# Fitting a helical minibinder to a CopG family regulator

A protein surface that mixes hydrophobic and charged side chains poses a double problem. A binder must cover the nonpolar parts closely enough to displace water, yet leave every buried polar group with a partner. The target here, a bacterial CopG family transcriptional regulator, presented such a surface, with methionine, leucine and aromatic residues lying among lysines, arginines and neutral polar groups.

The target sequence, possibly a single domain of the protein, was: MVKDYKRFRSEVRKGLHKVTITIPDEALDWFYKLSKMMKKKKGYKLPRSYIIRSLINVCMKLDINVEGVRTEKDLEERILRAIKKY

The starting design, a minibinder of 77 residues, was: SSSSSSLTKKEVKLLIIIAILFIGFAHDAAYIEGDKEEAKEAIKQARESLKEGKSPENAGFVKFLNSILDEIEKEIS

Backbone model:
């Protein structure tokens, strides 16, 4: 009962969705380096999903102008522009 | 050189990235796990990293990141 409640509660409350993405090798290497640095500075290794969710959560708070965006490079530039407004 | 506690551009960027990661920890603890004490600790760590990494060039962005932390802190209060 207790273990079933814990598993059920975790799955229902999280509201998480699994999506498959492809990322370049450079980004994967960056995740690895960042995880190692977090372990060195704070004593624990950072899961890849936490890195990705943290970045998404911050980007969701940005005021990004997507009008006229056609390519991935366009979107990247708009995100950088939104960051620089601050 | 007589420089005291000046940070390199790379070190400043690193401190901001670490703060972003602790924002993610705080978010997960607050909204997903419902662990208020873990969220409070993660918020503290994020704010300390932002304070250490704040510079004239990134002050506005640091304020934006602190506003996210304020929102999480309000959620768990």

All structures and effects described here came from computation, and none was measured experimentally. Each candidate was made from, and compared with, the best design up to that point, called the parent sequence. Substitutions always refer to the binder, whose starting version could not be placed reliably on the target.

## 1. Position 41

Changing Glu41 to Asp, in helix 2, left the predicted affinity essentially unchanged. The substitution kept the negative charge and shortened the side chain by one methylene group. Neither version had a dependable binding mode in which to compare contacts, and the starting design remained the parent sequence.

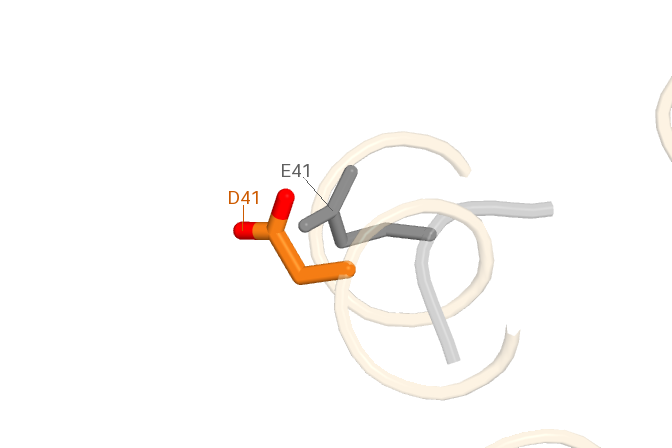
Glu41 to Asp is shown with the old side chain gray and the new one orange; target residues, blue in close-ups, are too distant to appear here. These views use one predicted model apiece and draw its polar contacts as dashes; only those that persist from model to model count as bonds in the text.

## 2. Positions 18, 64, 68 and 71

This candidate combined Ile18 to Val in helix 1 with Phe64 to Met, Ile68 to Val and Glu71 to Asn in helix 3, and the modelled interaction became weaker. Together the substitutions trimmed hydrophobic bulk and removed a charge. The binder's placement was still uncertain, so no particular contact explained the decline.

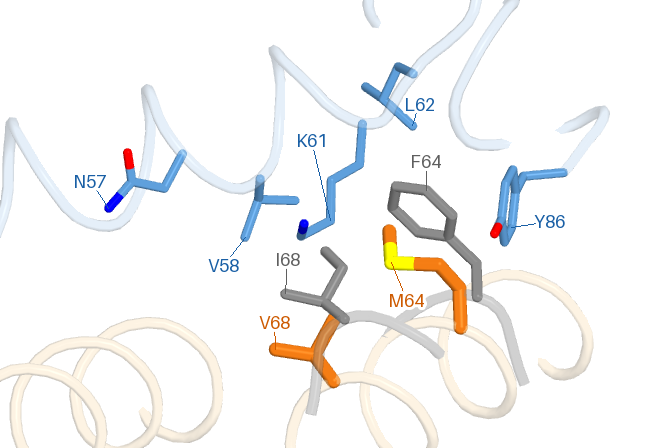
Phe64 to Met and Ile68 to Val are shown with target Asn57, Val58, Lys61, Leu62 and Tyr86.

## 3. Position 61

Phe61 to Tyr, in helix 3, was expected to reduce affinity. Tyrosine adds a hydroxyl that is costly to bury without a hydrogen-bonding partner. That may have mattered here, although neither complex was defined well enough to tell, and phenylalanine was retained.

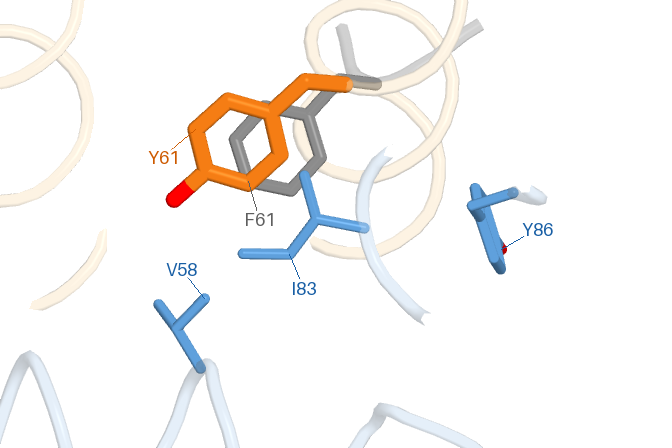
Phe61 to Tyr appears beside target Val58, Ile83 and Tyr86.

## 4. Positions 14, 21 and 65

With Leu14 to Arg and Leu21 to Lys in helix 1, and Leu65 to Ile in helix 3, the modelled interaction weakened. Additional positive charge might be unwelcome near a target already rich in lysine and arginine. No trustworthy arrangement emerged to test that idea, and the candidate was dropped.

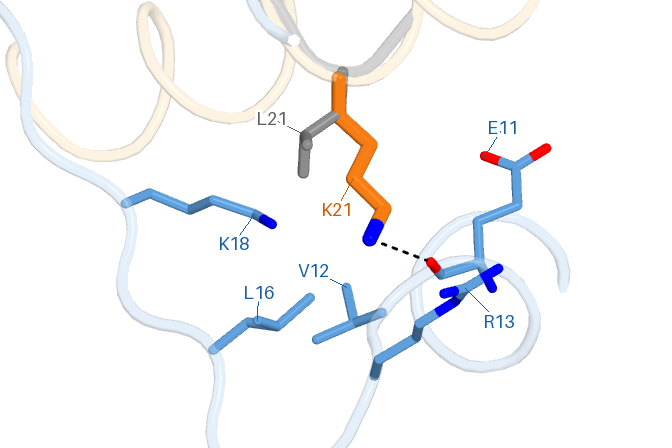
Leu21 to Lys is shown with target Glu11, Val12, Arg13, Leu16 and Lys18, the old binder being superimposed on the new pose.

## 5. Positions 25, 45, 61 and 65

Phe25 to Gly, Gln45 to Glu, Phe61 to Trp and Leu65 to Asn, spread over all three helices, were together expected to lower affinity. Glycine and asparagine both favor helices less than the hydrophobic residues they replaced, so the fold itself may have suffered. The contacts remained unresolved, and the parent sequence was kept.

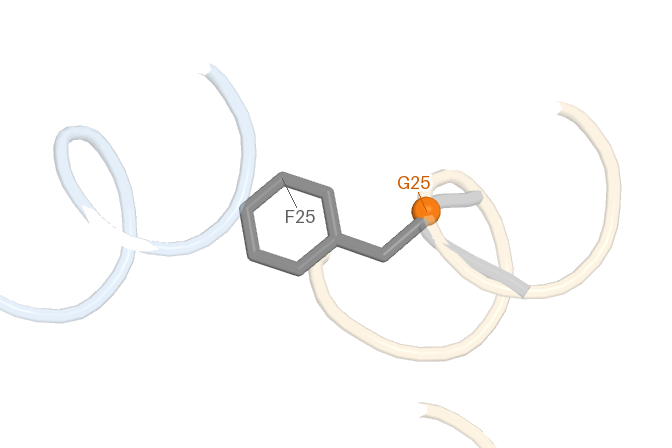
Phe25 to Gly is shown with the old binder overlaid on the new pose and no target residue near enough to draw.

## 6. Positions 15, 22 and 23

Helix 1 received Leu15 to Val, Phe22 to Val and Ile23 to Arg, which made the computed interaction weaker. Valine offers less nonpolar surface than leucine or phenylalanine, and its branching close to the backbone suits a helix poorly. Without a settled binding mode these were only possible causes, and none of the substitutions was kept.

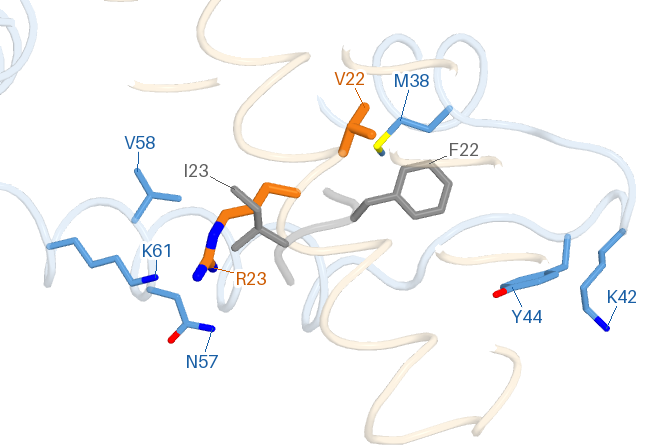
Phe22 to Val and Ile23 to Arg appear with target Met38, Lys42, Tyr44, Asn57, Val58 and Lys61.

## 7. Position 14

Leu14 to Asn, in helix 1, was expected to enhance affinity. The binder now took up a defined position, with Asn14 resting against target Met37.

Asparagine is somewhat smaller than leucine and ends in a polar amide. It may have helped to single out one orientation where a hydrophobic side chain allowed several, although the methionine contact alone did not explain the gain. Because it was the only change, Asn14 could take the credit, and this candidate became the parent sequence.

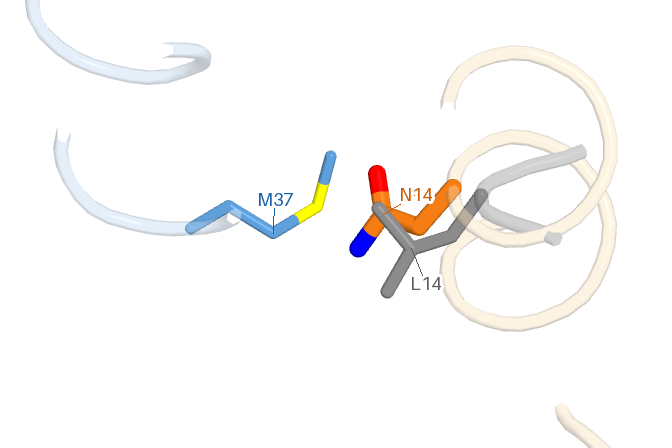
Leu14 to Asn is shown next to target Met37.

## 8. Position 61

After Phe61 to Leu, in helix 3, the modelled interaction became much weaker. The phenylalanine ring had lain against target Ile83, whereas the leucine variant could no longer be positioned reliably. Since leucine is also nonpolar, hydrophobicity alone seemed insufficient. Taken with the earlier tyrosine result, this suggested a preference for a flat ring without a polar tip, and Phe61 stayed.

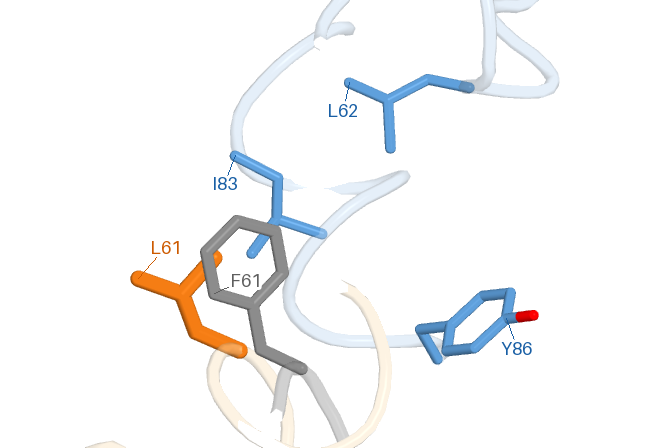
Phe61 to Leu appears with target Leu62, Ile83 and Tyr86.

## 9. Positions 7, 20, 24 and 52

The combination of Leu7 to Tyr, Ile20 to Phe, Gly24 to Asn and Glu52 to Asp was expected to enhance affinity greatly. In helix 1, Gly24 had only grazed target Tyr50 and Ser54. Asn24 fitted against both and formed hydrogen bonds with them and with target Arg13 and Asn57. An amide can both donate and accept hydrogen bonds, which plausibly suited this polar patch. One turn away, Ile20 had touched target Val58, and the larger Phe20 reached target Leu55 as well.

Tyr7, in a loop, made only a glancing contact with target Lys41, and position 52 in helix 2 had no lasting contact before or after. The binder also shifted, so that Asn14 gained a hydrogen bond to target Trp30 and contact with target Leu34, while Leu15 met target Met37. In exchange, binder Phe25 left target Tyr50, and binder Phe64 left target Lys61 and Leu62. Positions 20 and 24 offered the most visible explanation, but neither was isolated, and all four substitutions passed into the parent sequence.

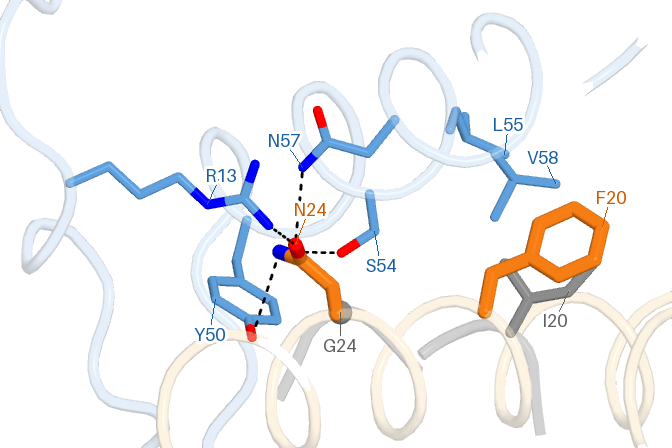
Gly24 to Asn and Ile20 to Phe are shown with target Arg13, Tyr50, Ser54, Leu55, Asn57 and Val58.

## 10. Positions 18, 21 and 41

Ile18 to Phe, Leu21 to Ala and Glu41 to Gln weakened the modelled interaction sharply. Leu21, in helix 1, had nestled among target Phe8, Met38, Leu46, Tyr50 and Ile51, of which alanine reached only Tyr50. Phe18 added target Leu34 and Leu46 to the existing contacts with Met37 and Met38, and Gln41 gained a hydrogen bond to target Tyr44.

Elsewhere, binder Ile17 lost target Leu55, and Asn24 lost its hydrogen bonds to target Arg13 and Tyr50. Moving bulk along the helix may have disturbed how it sat on the target. The candidate was discarded despite its local gains.

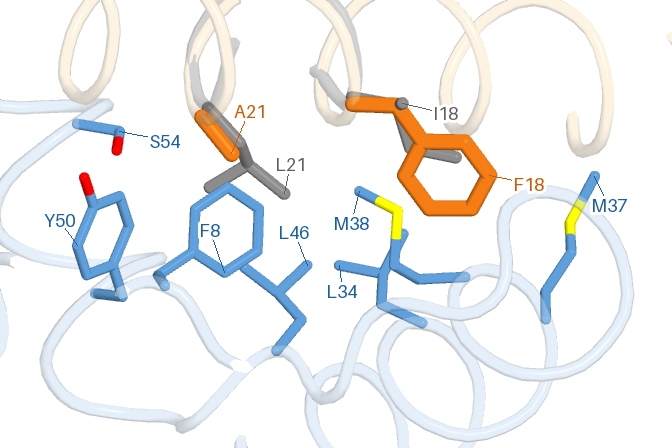
Leu21 to Ala and Ile18 to Phe appear among target Phe8, Leu34, Met37, Met38, Leu46, Tyr50 and Ser54.

## 11. Positions 7, 20, 24 and 64

This candidate carried Tyr7 to Phe, Phe20 to Trp, Asn24 to Gln and Phe64 to Asn, and was expected to reduce affinity severely. It had no well-defined binding mode. Tryptophan may have been too large for the space beside target Leu55 and Val58, and glutamine too long for the hydrogen bonds around target Ser54. The ring of binder Phe64, which had met target Tyr86, was also gone. These possibilities could not be separated, and the parent sequence stood.

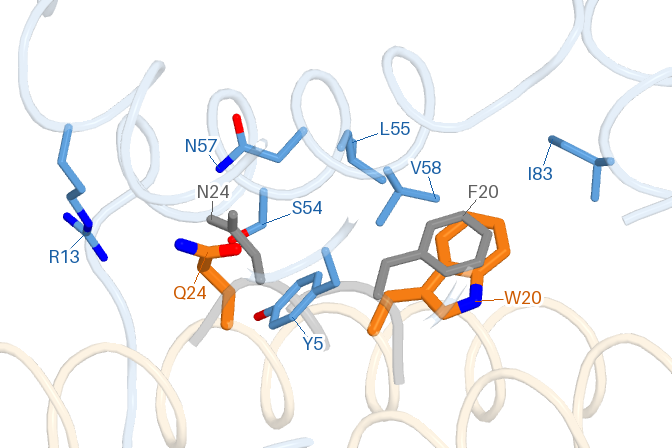
Asn24 to Gln and Phe20 to Trp are shown with target residues including Arg13, Ser54, Leu55, Asn57 and Val58.

## 12. Positions 15, 21, 22 and 28

When helix 1 took Leu15 to Phe, Leu21 to Gln, Phe22 to Met and Asp28 to Pro, the computed interaction became far weaker. In the parent sequence, Leu15 had touched target Met37, Leu21 and Phe22 had covered the region around target Phe8 and Met38, and Asp28 had formed a salt bridge with target Arg13. Proline removed that charge and, lacking a backbone amide hydrogen, may also have distorted the helix. The variant could not be placed with any certainty and was set aside, with no single cause identified.

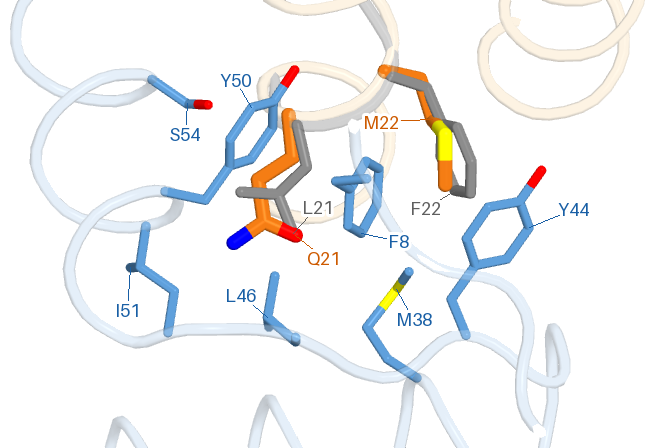
Leu21 to Gln and Phe22 to Met are overlaid on the earlier pose, near target Phe8, Met38, Tyr44, Leu46 and Tyr50.

## 13. Positions 21, 27 and 41

With Leu21 to Thr, His27 to Glu and Glu41 to Asp, the modelled interaction grew stronger. His27, in helix 1, had hydrogen-bonded to target Arg13. Glu27 instead bonded to target Asn57 and formed a salt bridge with target Lys61, a natural partner for a carboxylate. In helix 2, Asp41 made a hydrogen bond to target Tyr44, which glutamate had merely brushed.

Thr21 kept contact with target Leu46 and met Ser54, but gave up the rest of leucine's hydrophobic neighbors. Its methyl and hydroxyl groups may have suited this boundary between nonpolar and polar surface. Binder Asn24 also lost its hydrogen bonds to target Arg13 and Asn57, and Asp28 parted from target Val12. The new interactions apparently outweighed these losses, though their shares were unknown; Asp41 alone had made no clear difference in the starting design. All three substitutions were carried forward.

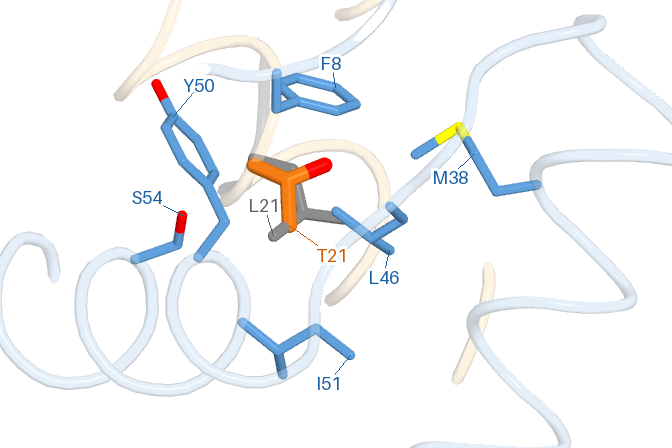
Leu21 to Thr is shown among target Phe8, Met38, Leu46, Tyr50, Ile51 and Ser54.

## 14. Positions 13, 22 and 33

Lys13 to Arg, Phe22 to Tyr and Glu33 to Lys, all in helix 1, were expected to reduce affinity greatly. Arg13 of the binder scarcely reached target Trp30, against which lysine had rested. Tyr22 retained target Met38 but lost Lys42 and Tyr44. The charge reversal at position 33 removed a salt bridge to target Arg13 and may have introduced repulsion.

The binder shifted, bringing Ile18 to target Leu34 and Ile32 to target Arg9, while Gln45 and Glu48 both released target Lys42. The loss of charge pairing probably contributed to the decline, and the candidate was not adopted.

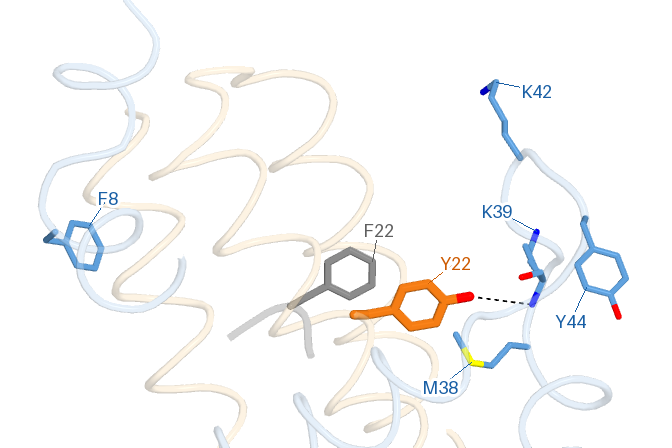
Phe22 to Tyr appears with target Phe8, Met38, Lys39, Lys42 and Tyr44.

## 15. Positions 25, 45 and 60

Introducing Phe25 to Met, Gln45 to Thr and Gly60 to Ile, one in each helix, left the modelled interaction much weaker. Phe25 had sat among the target's aromatic Phe8, Tyr44 and Tyr50, Gln45 had hydrogen-bonded to target Lys42, and Gly60 had lain just within reach of target Tyr86. Methionine might fit the aromatic cluster less well, threonine might fall short of the lysine, and isoleucine might crowd the tyrosine. No reliable complex was obtained to distinguish these effects, and the parent sequence was retained.

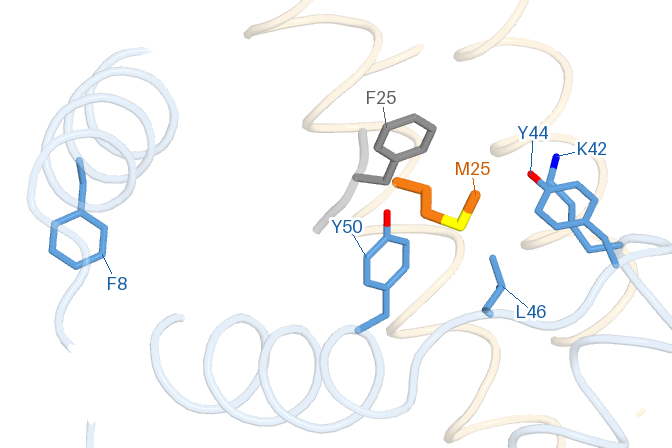
Phe25 to Met is shown with target Phe8, Lys42, Tyr44, Leu46 and Tyr50.

## 16. Positions 13, 48 and 61

For Lys13 to Phe, Glu48 to Gln and Phe61 to Met, the prediction was a large reduction in affinity. The substitutions replaced the lysine lying against target Trp30, neutralized the helix 2 partner of target Lys42, and removed the ring beside target Ile83 and Tyr86. The binder's position became uncertain, and the candidate was rejected. The result agreed with a preference for phenylalanine at position 61, although either of the other changes could have contributed.

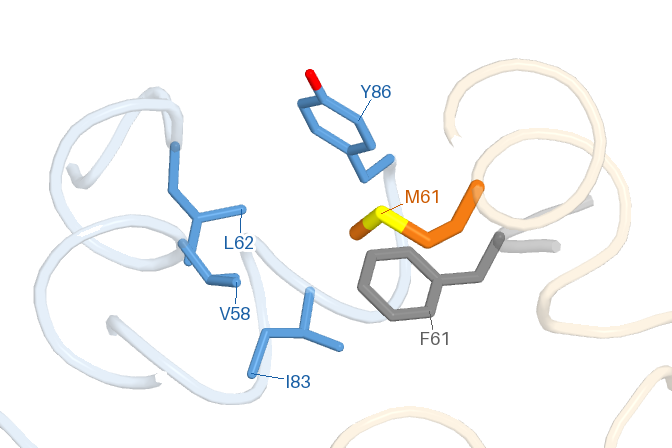
Phe61 to Met appears beside target Val58, Leu62, Ile83 and Tyr86.

## 17. Positions 17, 21, 24 and 27

Ile17 to Trp, Thr21 to Glu, Asn24 to Phe and Glu27 to His, along one face of helix 1, made the computed interaction far weaker. Ile17 had fitted against target Trp30, Leu34 and Leu55, where tryptophan may have lacked room. Glu21 put a charge at a position that had faced target Leu46, Phe24 could not reproduce the side-chain hydrogen bond to target Ser54, and His27 lacked the carboxylate for target Lys61. Any of these might explain why a defined binding mode was lost, and none was kept.

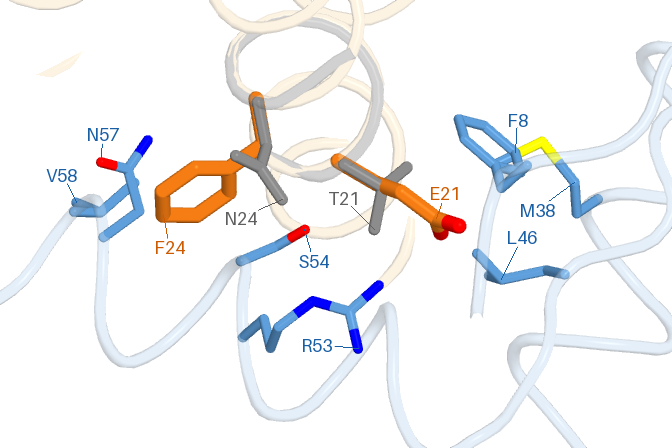
Asn24 to Phe and Thr21 to Glu are superimposed on the earlier pose, with target Phe8, Met38, Leu46, Arg53, Ser54, Asn57 and Val58.

## 18. Position 27

Glu27 to Asp, in helix 1, was expected to reduce affinity greatly. Glutamate had engaged target Asn57 and Lys61, whereas the aspartate variant had no dependable placement. Since the charge was unchanged, the shorter side chain probably failed to reach these partners, although aspartate's lower helix propensity could also have mattered. Glu27 remained in the parent sequence.

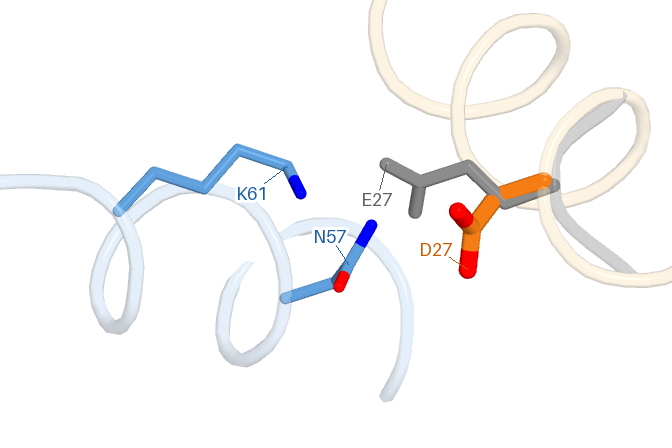
Glu27 to Asp is overlaid on the earlier pose beside target Asn57 and Lys61.

## 19. Position 22

With Phe22 to Tyr in helix 1, the modelled interaction became much weaker. The ring still met target Met38 and Lys42 but no longer touched Tyr44. Binder Thr21 lost target Leu46, and the hydrogen bonds from Glu27 to target Asn57 and from Gln45 to target Lys42 disappeared. New contacts from Ile18 to target Leu34 and from Asn24 to target Asn57 did not compensate.

Accommodating the hydroxyl seemed to disturb the interface well beyond its own position. The substitution was discarded, and its effect in isolation suggested that it had also contributed to the decline of candidate 14.

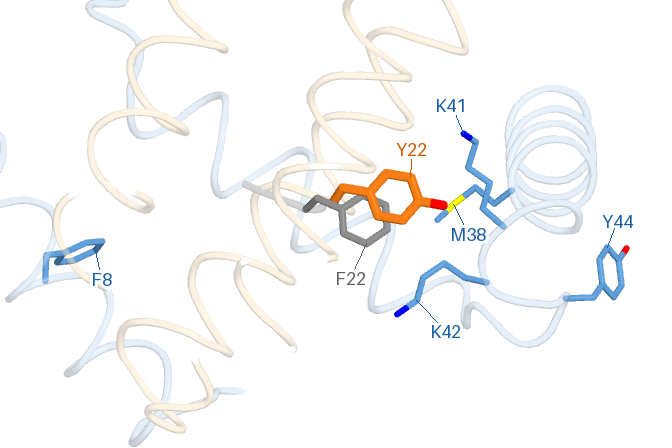
Phe22 to Tyr is shown with target Phe8, Met38, Lys41, Lys42 and Tyr44.

## What the target favored

Candidate 13 was the best design overall, with a predicted interaction far stronger than that of the starting design. It carried Leu7 to Tyr, Leu14 to Asn, Ile20 to Phe, Leu21 to Thr, Gly24 to Asn, His27 to Glu, Glu41 to Asp and Glu52 to Asp, and its interface was modelled with confidence.

Its sequence was: SSSSSSYTKKEVKNLIIIAFTFINFAEDAAYIEGDKEEAKDAIKQARESLKDGKSPENAGFVKFLNSILDEIEKEIS

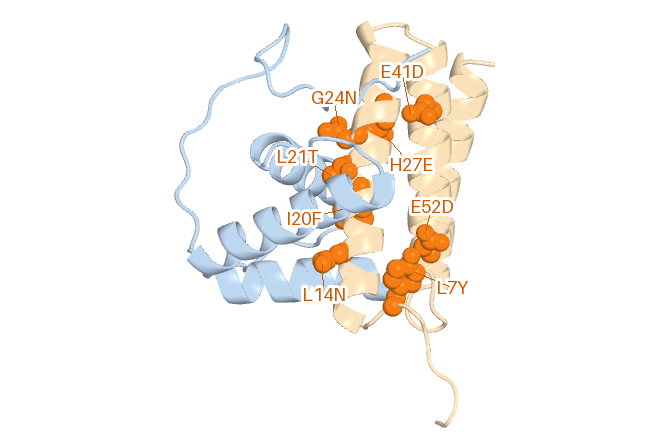
The final complex is shown with the target pale blue, the binder pale orange and the side chains that differ from the start as orange spheres.

The predictions favored an interface carried mainly by binder helix 1. Aliphatic Leu15, Ile17 and Ile18 covered the target surface around Trp30, Leu34, Met37 and Met38. Phenylalanines supplied broader contacts: position 20 with target Leu55 and Val58, position 22 with target Met38, Lys42 and Tyr44, and position 25 with target Phe8, Tyr44 and Tyr50. From helix 3, Phe61 and Phe64 extended the coverage to target Tyr86.

Compact polar residues were favored among these hydrophobic ones, with Asn14 facing target Trp30, and Thr21 and Asn24 beside target Ser54. Acidic side chains answered the target's positive charges, Glu27 pairing with target Lys61, Asp28 and Glu33 with target Arg13, and Glu48 with target Lys42. Binder Asp41 and Gln45 added hydrogen bonds from helix 2.

Single substitutions gave the firmest guidance. The predictions favored asparagine over leucine at position 14, and disfavored a ring hydroxyl at 22 or 61, leucine at 61, and a shorter acid at 27. Less directly, the combined substitutions argued against oversized rings at 17, 18, 20 and 24, proline within helix 1, and removal of the acidic residues that met the target's lysines and arginine.